The starting design is a 63-residue minibinder that rests its second and third helices against a DUF1643 domain-containing protein from Acholeplasmataceae. All structures and binding outcomes here are predictions, with no experimental measurement behind them.

Target sequence: MINMNSLSKWIYIKENDNAARYVLGVQGKSPLIFFGVNPSTAEPNKLDNTVKNVVKLARKQNNDSWIMLNIYPQRDTNPNGMHFNSNDQYYQRNIREIENILKSNQSSVLIAGWGNLIEKRNYLSEALKEIYLLSVKYNCTWMCLDQNKSGHPKHPLYVSIDNSSLKEFDIKQQYKL

Starting sequence: MKLTPHQQKIFEMFKAFYEENKEAIKDLNELIMVFRDKYKKIDDDDLEIVYYAFLNYLAEQEQ

Folding the sequences together gives this model.
Amino acid sequence: MINMNSLSKWIYIKENDNAARYVLGVQGKSPLIFFGVNPSTAEPNKLDNTVKNVVKLARKQNNDSWIMLNIYPQRDTNPNGMHFNSNDQYYQRNIREIENILKSNQSSVLIAGWGNLIEKRNYLSEALKEIYLLSVKYNCTWMCLDQNKSGHPKHPLYVSIDNSSLKEFDIKQQYKL
Amino acid sequence: MKLTPHQQKIFEMFKAFYEENKEAIKDLNELIMVFRDKYKKIDDDDLEIVYYAFLNYLAEQEQ
């Protein structure tokens, strides 16, 4: 059984003012690594429903741990509040923290779940390209639970974790990378 | 922002569901998951679009 409670060593990398979160997870040897669009309220010992679904998926896949990453690190429960233009410091640090995770977890499976929101801001597609290039650099592969009508990998709130299986996600072809 | 007639119907259904359940289920992400489970025939893409429109609607109500 995966131990994802207060006795586990948390991974939590954020801005001091809490306006951005770069990494949330628990330490382990074989983490399930998940990508959303942007973080909401989750923090150590106080997970939101999106992250709870990621934890449920990690348990189903027999991963010993999990890591939640995002295309853009700005906390906002309403995606319409996402910065119109990227904050360069947030953007660059998010890319660095993602690289650190992938470097430490080479050849891992990365689970995509950002939904239609990937289209919300121009800088999201730019970040996605950089993240893809990092995934190639560290020999990672992409999967998702399902794709919506536009071909985007569905957000965890819109997929039944119990009734779905991970499938290969051709991120390169979907976004012409 | 602009919903199709079908999406507008789903929006009104979710709005009513919110009003009926907001005291029992305060987390909107939980509420949409419960709504999705109750109305399984609603297209997931339509539901996602409607949910984001609803979040924007609520934000405008607070202004």

On helix 2, binder N29, M33 and R36 cover the target loop L157–V159. On helix 3, binder D44 and D45 face target K154 and K149, E48 lies between target N116 and Y158, and Y52 and L55 reach target P79 and N78. Each mutant is built on, and compared with, the best design so far, called the parent.

## Mutant 1: D44S

Against the target, D44S is predicted to perform far better than the starting design, and it becomes the parent. Serine replaces the salt bridge to target K154 with a hydrogen bond and also meets target Y158. That ring gains contacts with binder I32 and Y52 while losing L47, suggesting that a smaller side chain lets the helices settle around it.

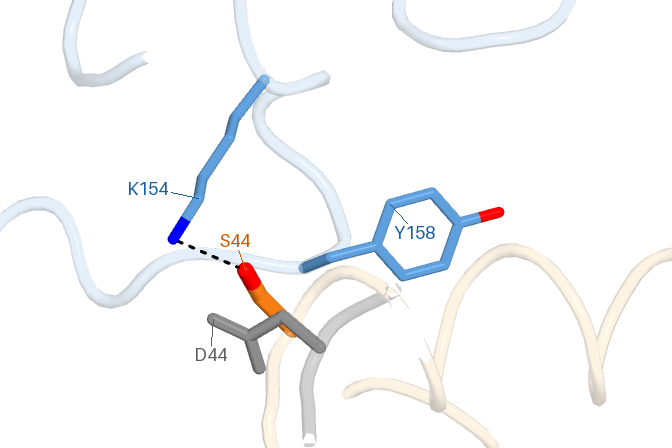
D44S beside target K154 and Y158, with the old side chain gray, the new one orange and target residues blue. The close-ups each come from a single predicted structure, whose polar contacts are dashed; the description keeps to bonds found in a majority of the models.

## Mutant 2: D45E

The computed binding call for D45E is a large loss. The longer acid gives up a hydrogen bond to target N116 for one to the K149 backbone. The binder shifts, moving its D27 from target N49 to S40 and T77; the extra methylene may fit poorly in this parent.

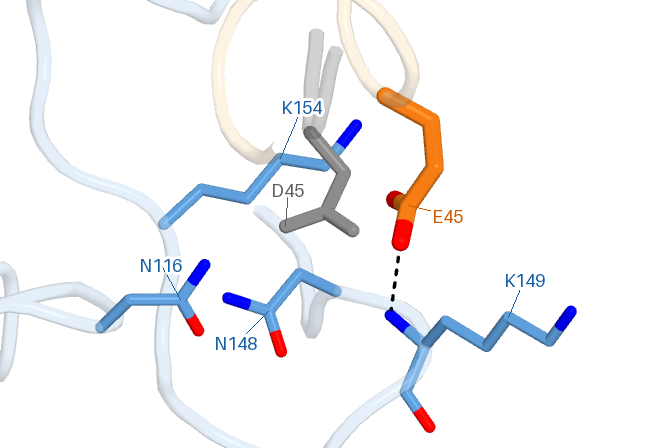
D45E among target N116, N148, K149 and K154.

## Mutant 3: N29R+D45E

According to the prediction, N29R+D45E binds far worse than the parent. Arginine trades packing against target N49 and L157 for a hydrogen bond to target N38. E45 forms a salt bridge with target K154, but the N116 bond is again missing and the pose again moves. The new polar contacts do not rescue D45E.

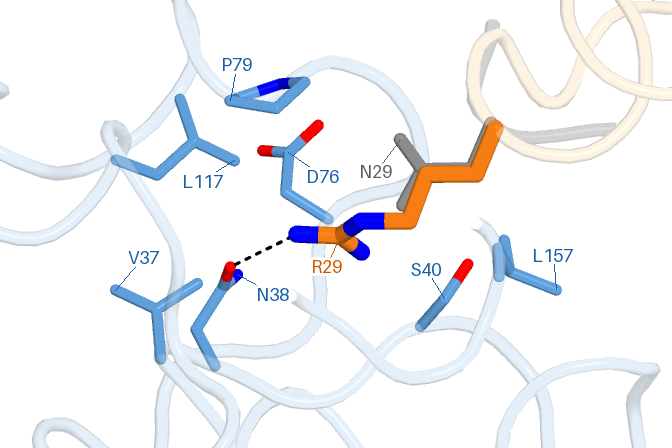
N29R near target N38 and L157, with the old binder overlaid on the new pose.

## Mutant 4: I32A

The predicted effect of I32A is to weaken binding greatly. Isoleucine reaches from helix 2 to target Y158, whereas alanine makes no stable contact. Binder Y51 also leaves that ring, although L47 returns to it. A methyl group appears too short to supply the hydrophobic contact.

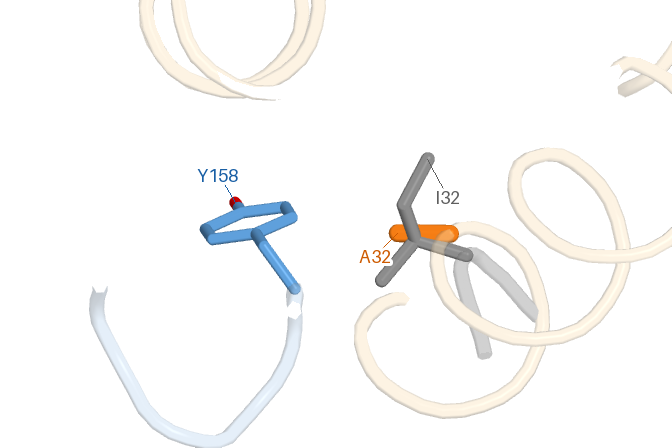
I32A beside target Y158.

## Mutant 5: R36K+L55K

R36K+L55K is expected to perform worse than the parent. K36 still touches target Y158 but lacks arginine's hydrogen bonds to the L157 and V159 backbone, which a branched guanidinium group is well suited to make. K55 exchanges target N78 for P79 and the T77 backbone. Either mutation could carry the cost.

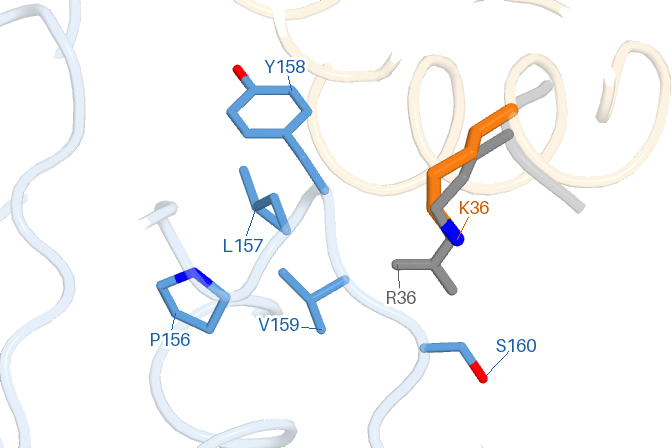
R36K along the target loop P156–S160.

## Mutant 6: S44K+N56L

For S44K+N56L, the predicted call is a large loss. K44 loses serine's hydrogen bond to target K154, plausibly because like charges repel. Binder position 56 stays marginal, grazing target K120 instead of N78 and N80. The pose shifts, and binder N29 leaves target N49 and L157.

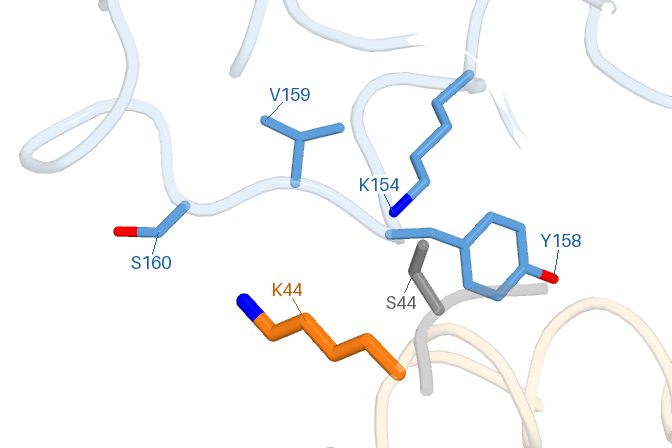
S44K near target K154 and Y158.

## Mutant 7: I32V+D45E

In the prediction, I32V+D45E binds better than the parent, and both mutations are carried forward. Valine, unlike alanine, preserves contact with target Y158. E45 now keeps the hydrogen bond to target N116 and adds bonds to S150 and the K149 backbone. Since D45E alone is unfavorable, trimming binder position 32 may let the longer acid seat properly.

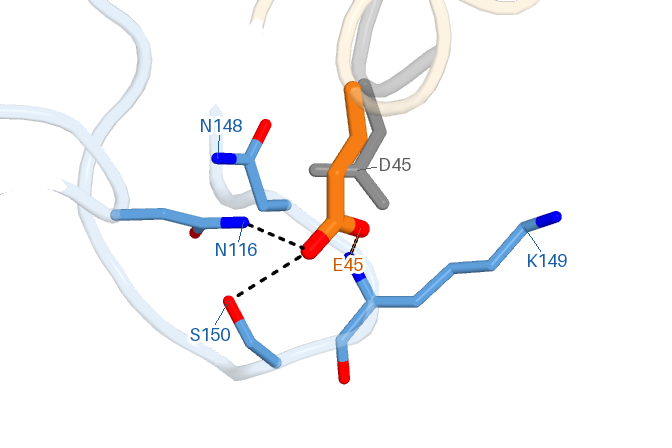
D45E among target N116, N148, K149 and S150.

## Mutant 8: E48F+Y52V

E48F+Y52V sharply weakens predicted binding, leaving no reliable pose. In the parent, E48 hydrogen-bonds to target N148 and the N116 backbone, while Y52 lies against target P79, L117 and Y158. Phenylalanine cannot reproduce those bonds, and valine offers much less surface than tyrosine, so both may contribute.

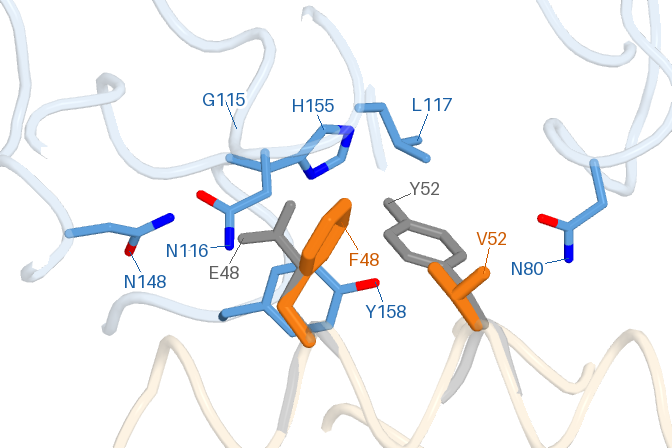
E48F+Y52V overlaid on the parent's pose, near target N116, L117, N148 and Y158.

## Mutant 9: E45L

Against the target, E45L is predicted to perform far worse than the parent, and its placement is uncertain. Leucine cannot replace glutamate's hydrogen bonds to target N116, S150 and the K149 backbone. This single mutation suggests that the polar patch needs a hydrogen-bond acceptor.

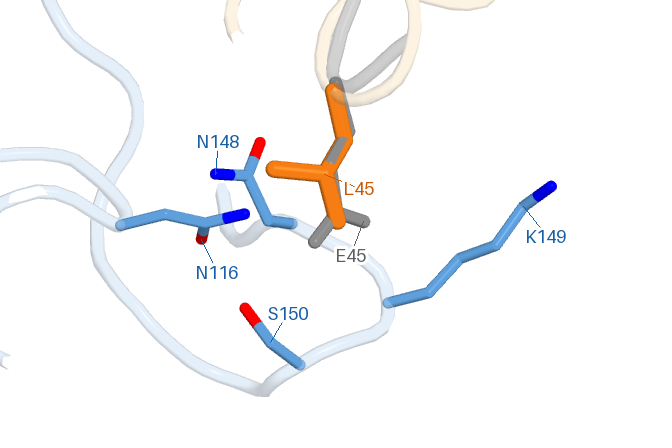
E45L overlaid on the parent's pose, near target N116 and N148–S150.

## Mutant 10: I49N+Y52M

The computed call for I49N+Y52M is a loss. Binder position 49 goes from brushing target N116 to hydrogen-bonding with it, but E45 loses that partner as the pose shifts. Methionine touches target N116 and L117 without tyrosine's contacts to P79, N80 and Y158, perhaps because a thin chain covers this surface less well than a ring.

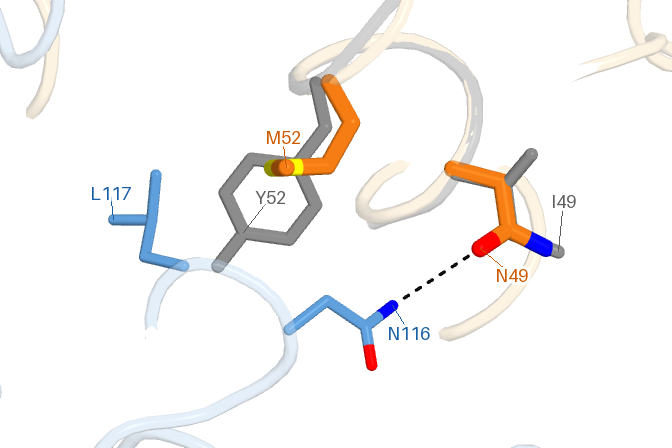
I49N+Y52M near target N116 and L117, with the old binder overlaid on the new pose.

## Mutant 11: E45R+Y52E

According to the prediction, E45R+Y52E binds far worse than the parent, with no well-defined complex. Arginine would replace a hydrogen-bonded acid with positive charge near target K149. Glutamate would put charge where tyrosine covers nonpolar target P79 and L117. Either mismatch could be responsible.

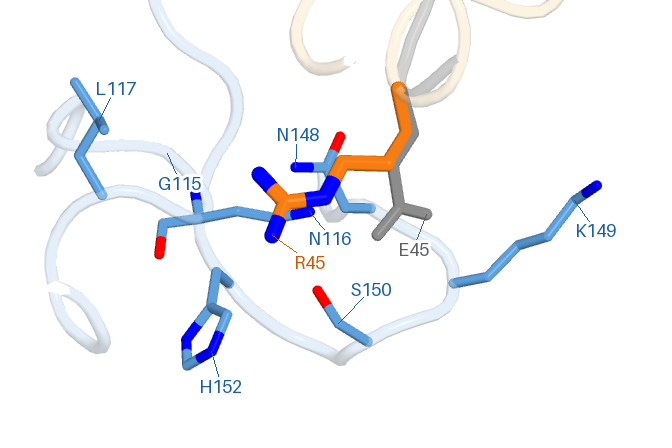
E45R overlaid on the parent's pose, near target N116, K149 and S150.

## Mutant 12: E30Y+L55F

The modelled effect of E30Y+L55F is to weaken binding greatly. In the parent, E30 only skims target N49, and L55 rests on target N78. The aromatic replacements may crowd the interface edge, but the mutant has no dependable pose and the contacts do not explain the loss.

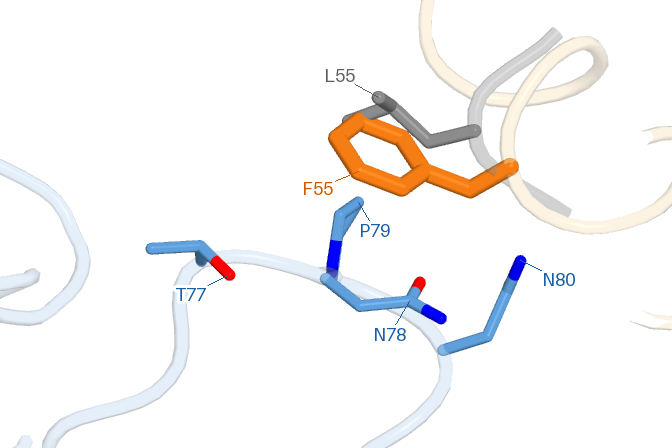
L55F beside target T77–N80.

## Mutant 13: R36G+E45I

R36G+E45I is expected to perform far worse than the parent and cannot be placed reliably. Glycine removes the side chain that bonds to the backbone of target L157 and V159, and may loosen helix 2. Isoleucine, like leucine, offers no side-chain acceptor to target N116 or S150.

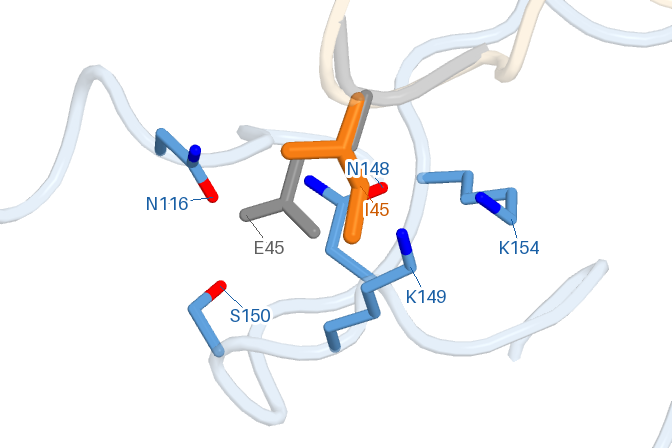
E45I overlaid on the parent's pose, near target N116, K149 and S150.

## Mutant 14: M33L+E45L

The predicted call for M33L+E45L is a large loss, again without a settled pose. In the parent, M33 contacts target N49 and L157. E45L is already strongly unfavorable alone, presumably through lost hydrogen bonds, so this mutant says little about leucine at binder position 33.

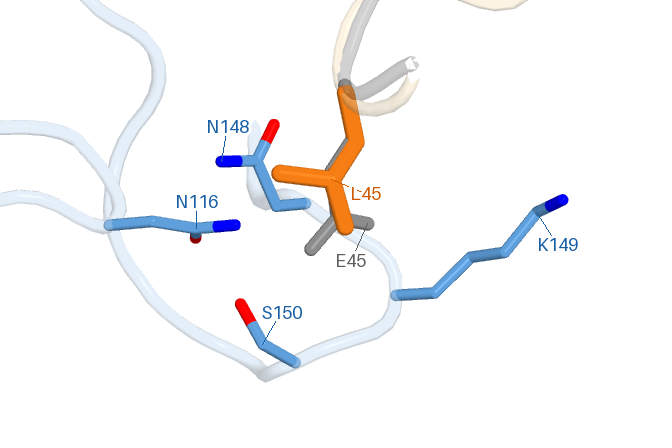
E45L overlaid on the parent's pose, beside target N116, N148, K149 and S150.

## Mutant 15: L47K+E48D

As modelled, L47K+E48D binds far worse than the parent, and its orientation is unresolved. Lysine introduces charge where leucine meets target Y158. Aspartate retains glutamate's charge but may be too short to bridge target N148 and the N116 backbone. Their effects cannot be separated.

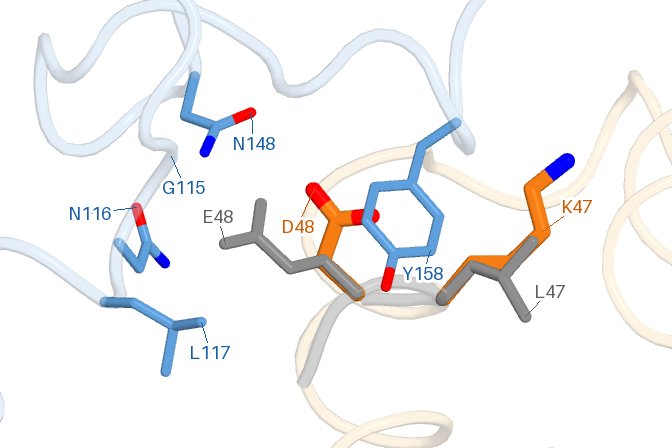
L47K+E48D overlaid on the parent's pose, near target N116, N148 and Y158.

## Mutant 16: S44E+N56L

S44E+N56L greatly weakens computed binding and yields no trustworthy pose. The parent's S44 hydrogen-bonds to target K154, and its N56 touches target N80. Glutamate could complement the lysine, but may be too bulky beside target Y158. As with S44K, the accompanying N56L prevents assigning the loss to position 44.

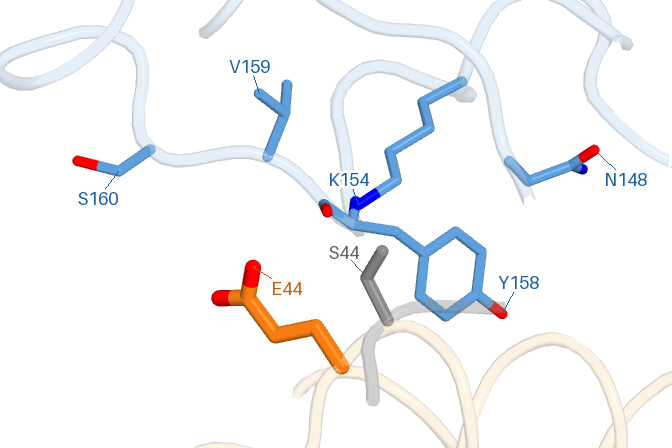
S44E near target K154 and Y158.

## Mutant 17: Y52W+N56H

Against the target, Y52W+N56H is predicted to perform better than the parent, and both mutations are kept. Tryptophan leaves target P79, N80 and Y158 to spread across N116, L117, E119 and K120. H56 loses target N80 and makes no lasting contact, so the broad indole is the likelier contributor, though it is not tested alone. The pose shifts, bringing binder D27 to target S40 and T77; a similar move occurs in unfavorable mutants and cannot itself explain the gain.

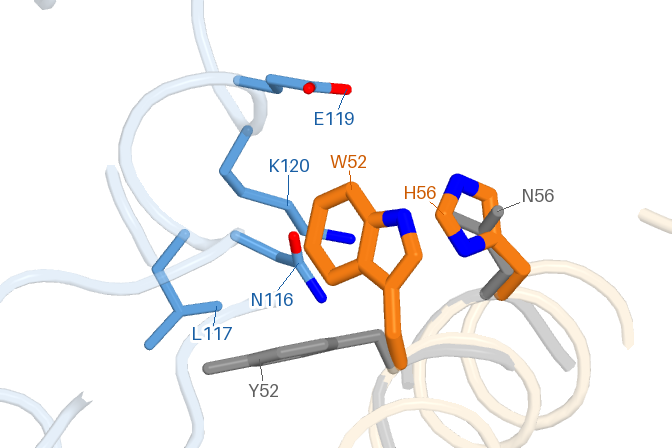
Y52W+N56H near target N116, L117, E119 and K120, with the old binder overlaid on the new pose.

## Final design and interface preferences

The best design is I32V+D44S+D45E+Y52W+N56H, predicted to bind far better than the start.

Final sequence: MKLTPHQQKIFEMFKAFYEENKEAIKDLNELVMVFRDKYKKIDSEDLEIVYWAFLHYLAEQEQ

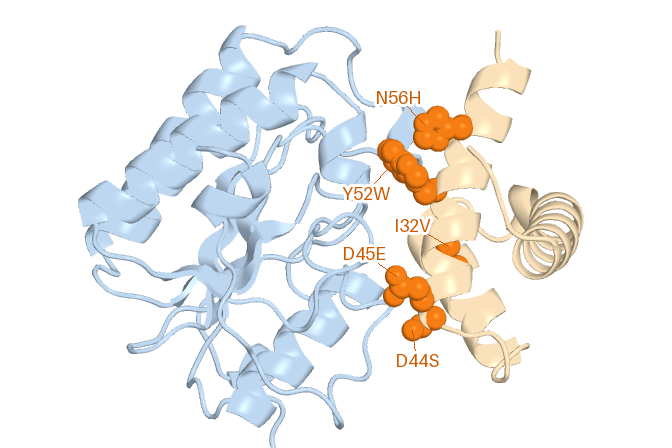
The final complex, with the target pale blue, the binder pale orange and side chains differing from the start as orange spheres.

The predictions favor a binder that surrounds target L157 and Y158 with nonpolar side chains at positions 32, 33 and 47, while arginine at 36 bonds to the loop backbone and a small polar serine occupies 44. Acids at binder positions 45 and 48 suit the polar patch around target N148, K149 and K154, although glutamate at 45 is favored over aspartate only alongside V32. Binder position 52 appears best filled by a large aromatic ring against target L117.

The predictions disfavor alanine at binder position 32 and leucine at 45. With less certainty, because the evidence comes from paired mutations, they also argue against long charged residues at 44, other nonpolar or basic residues at 45, replacing R36 or E48, and losing the ring at 52.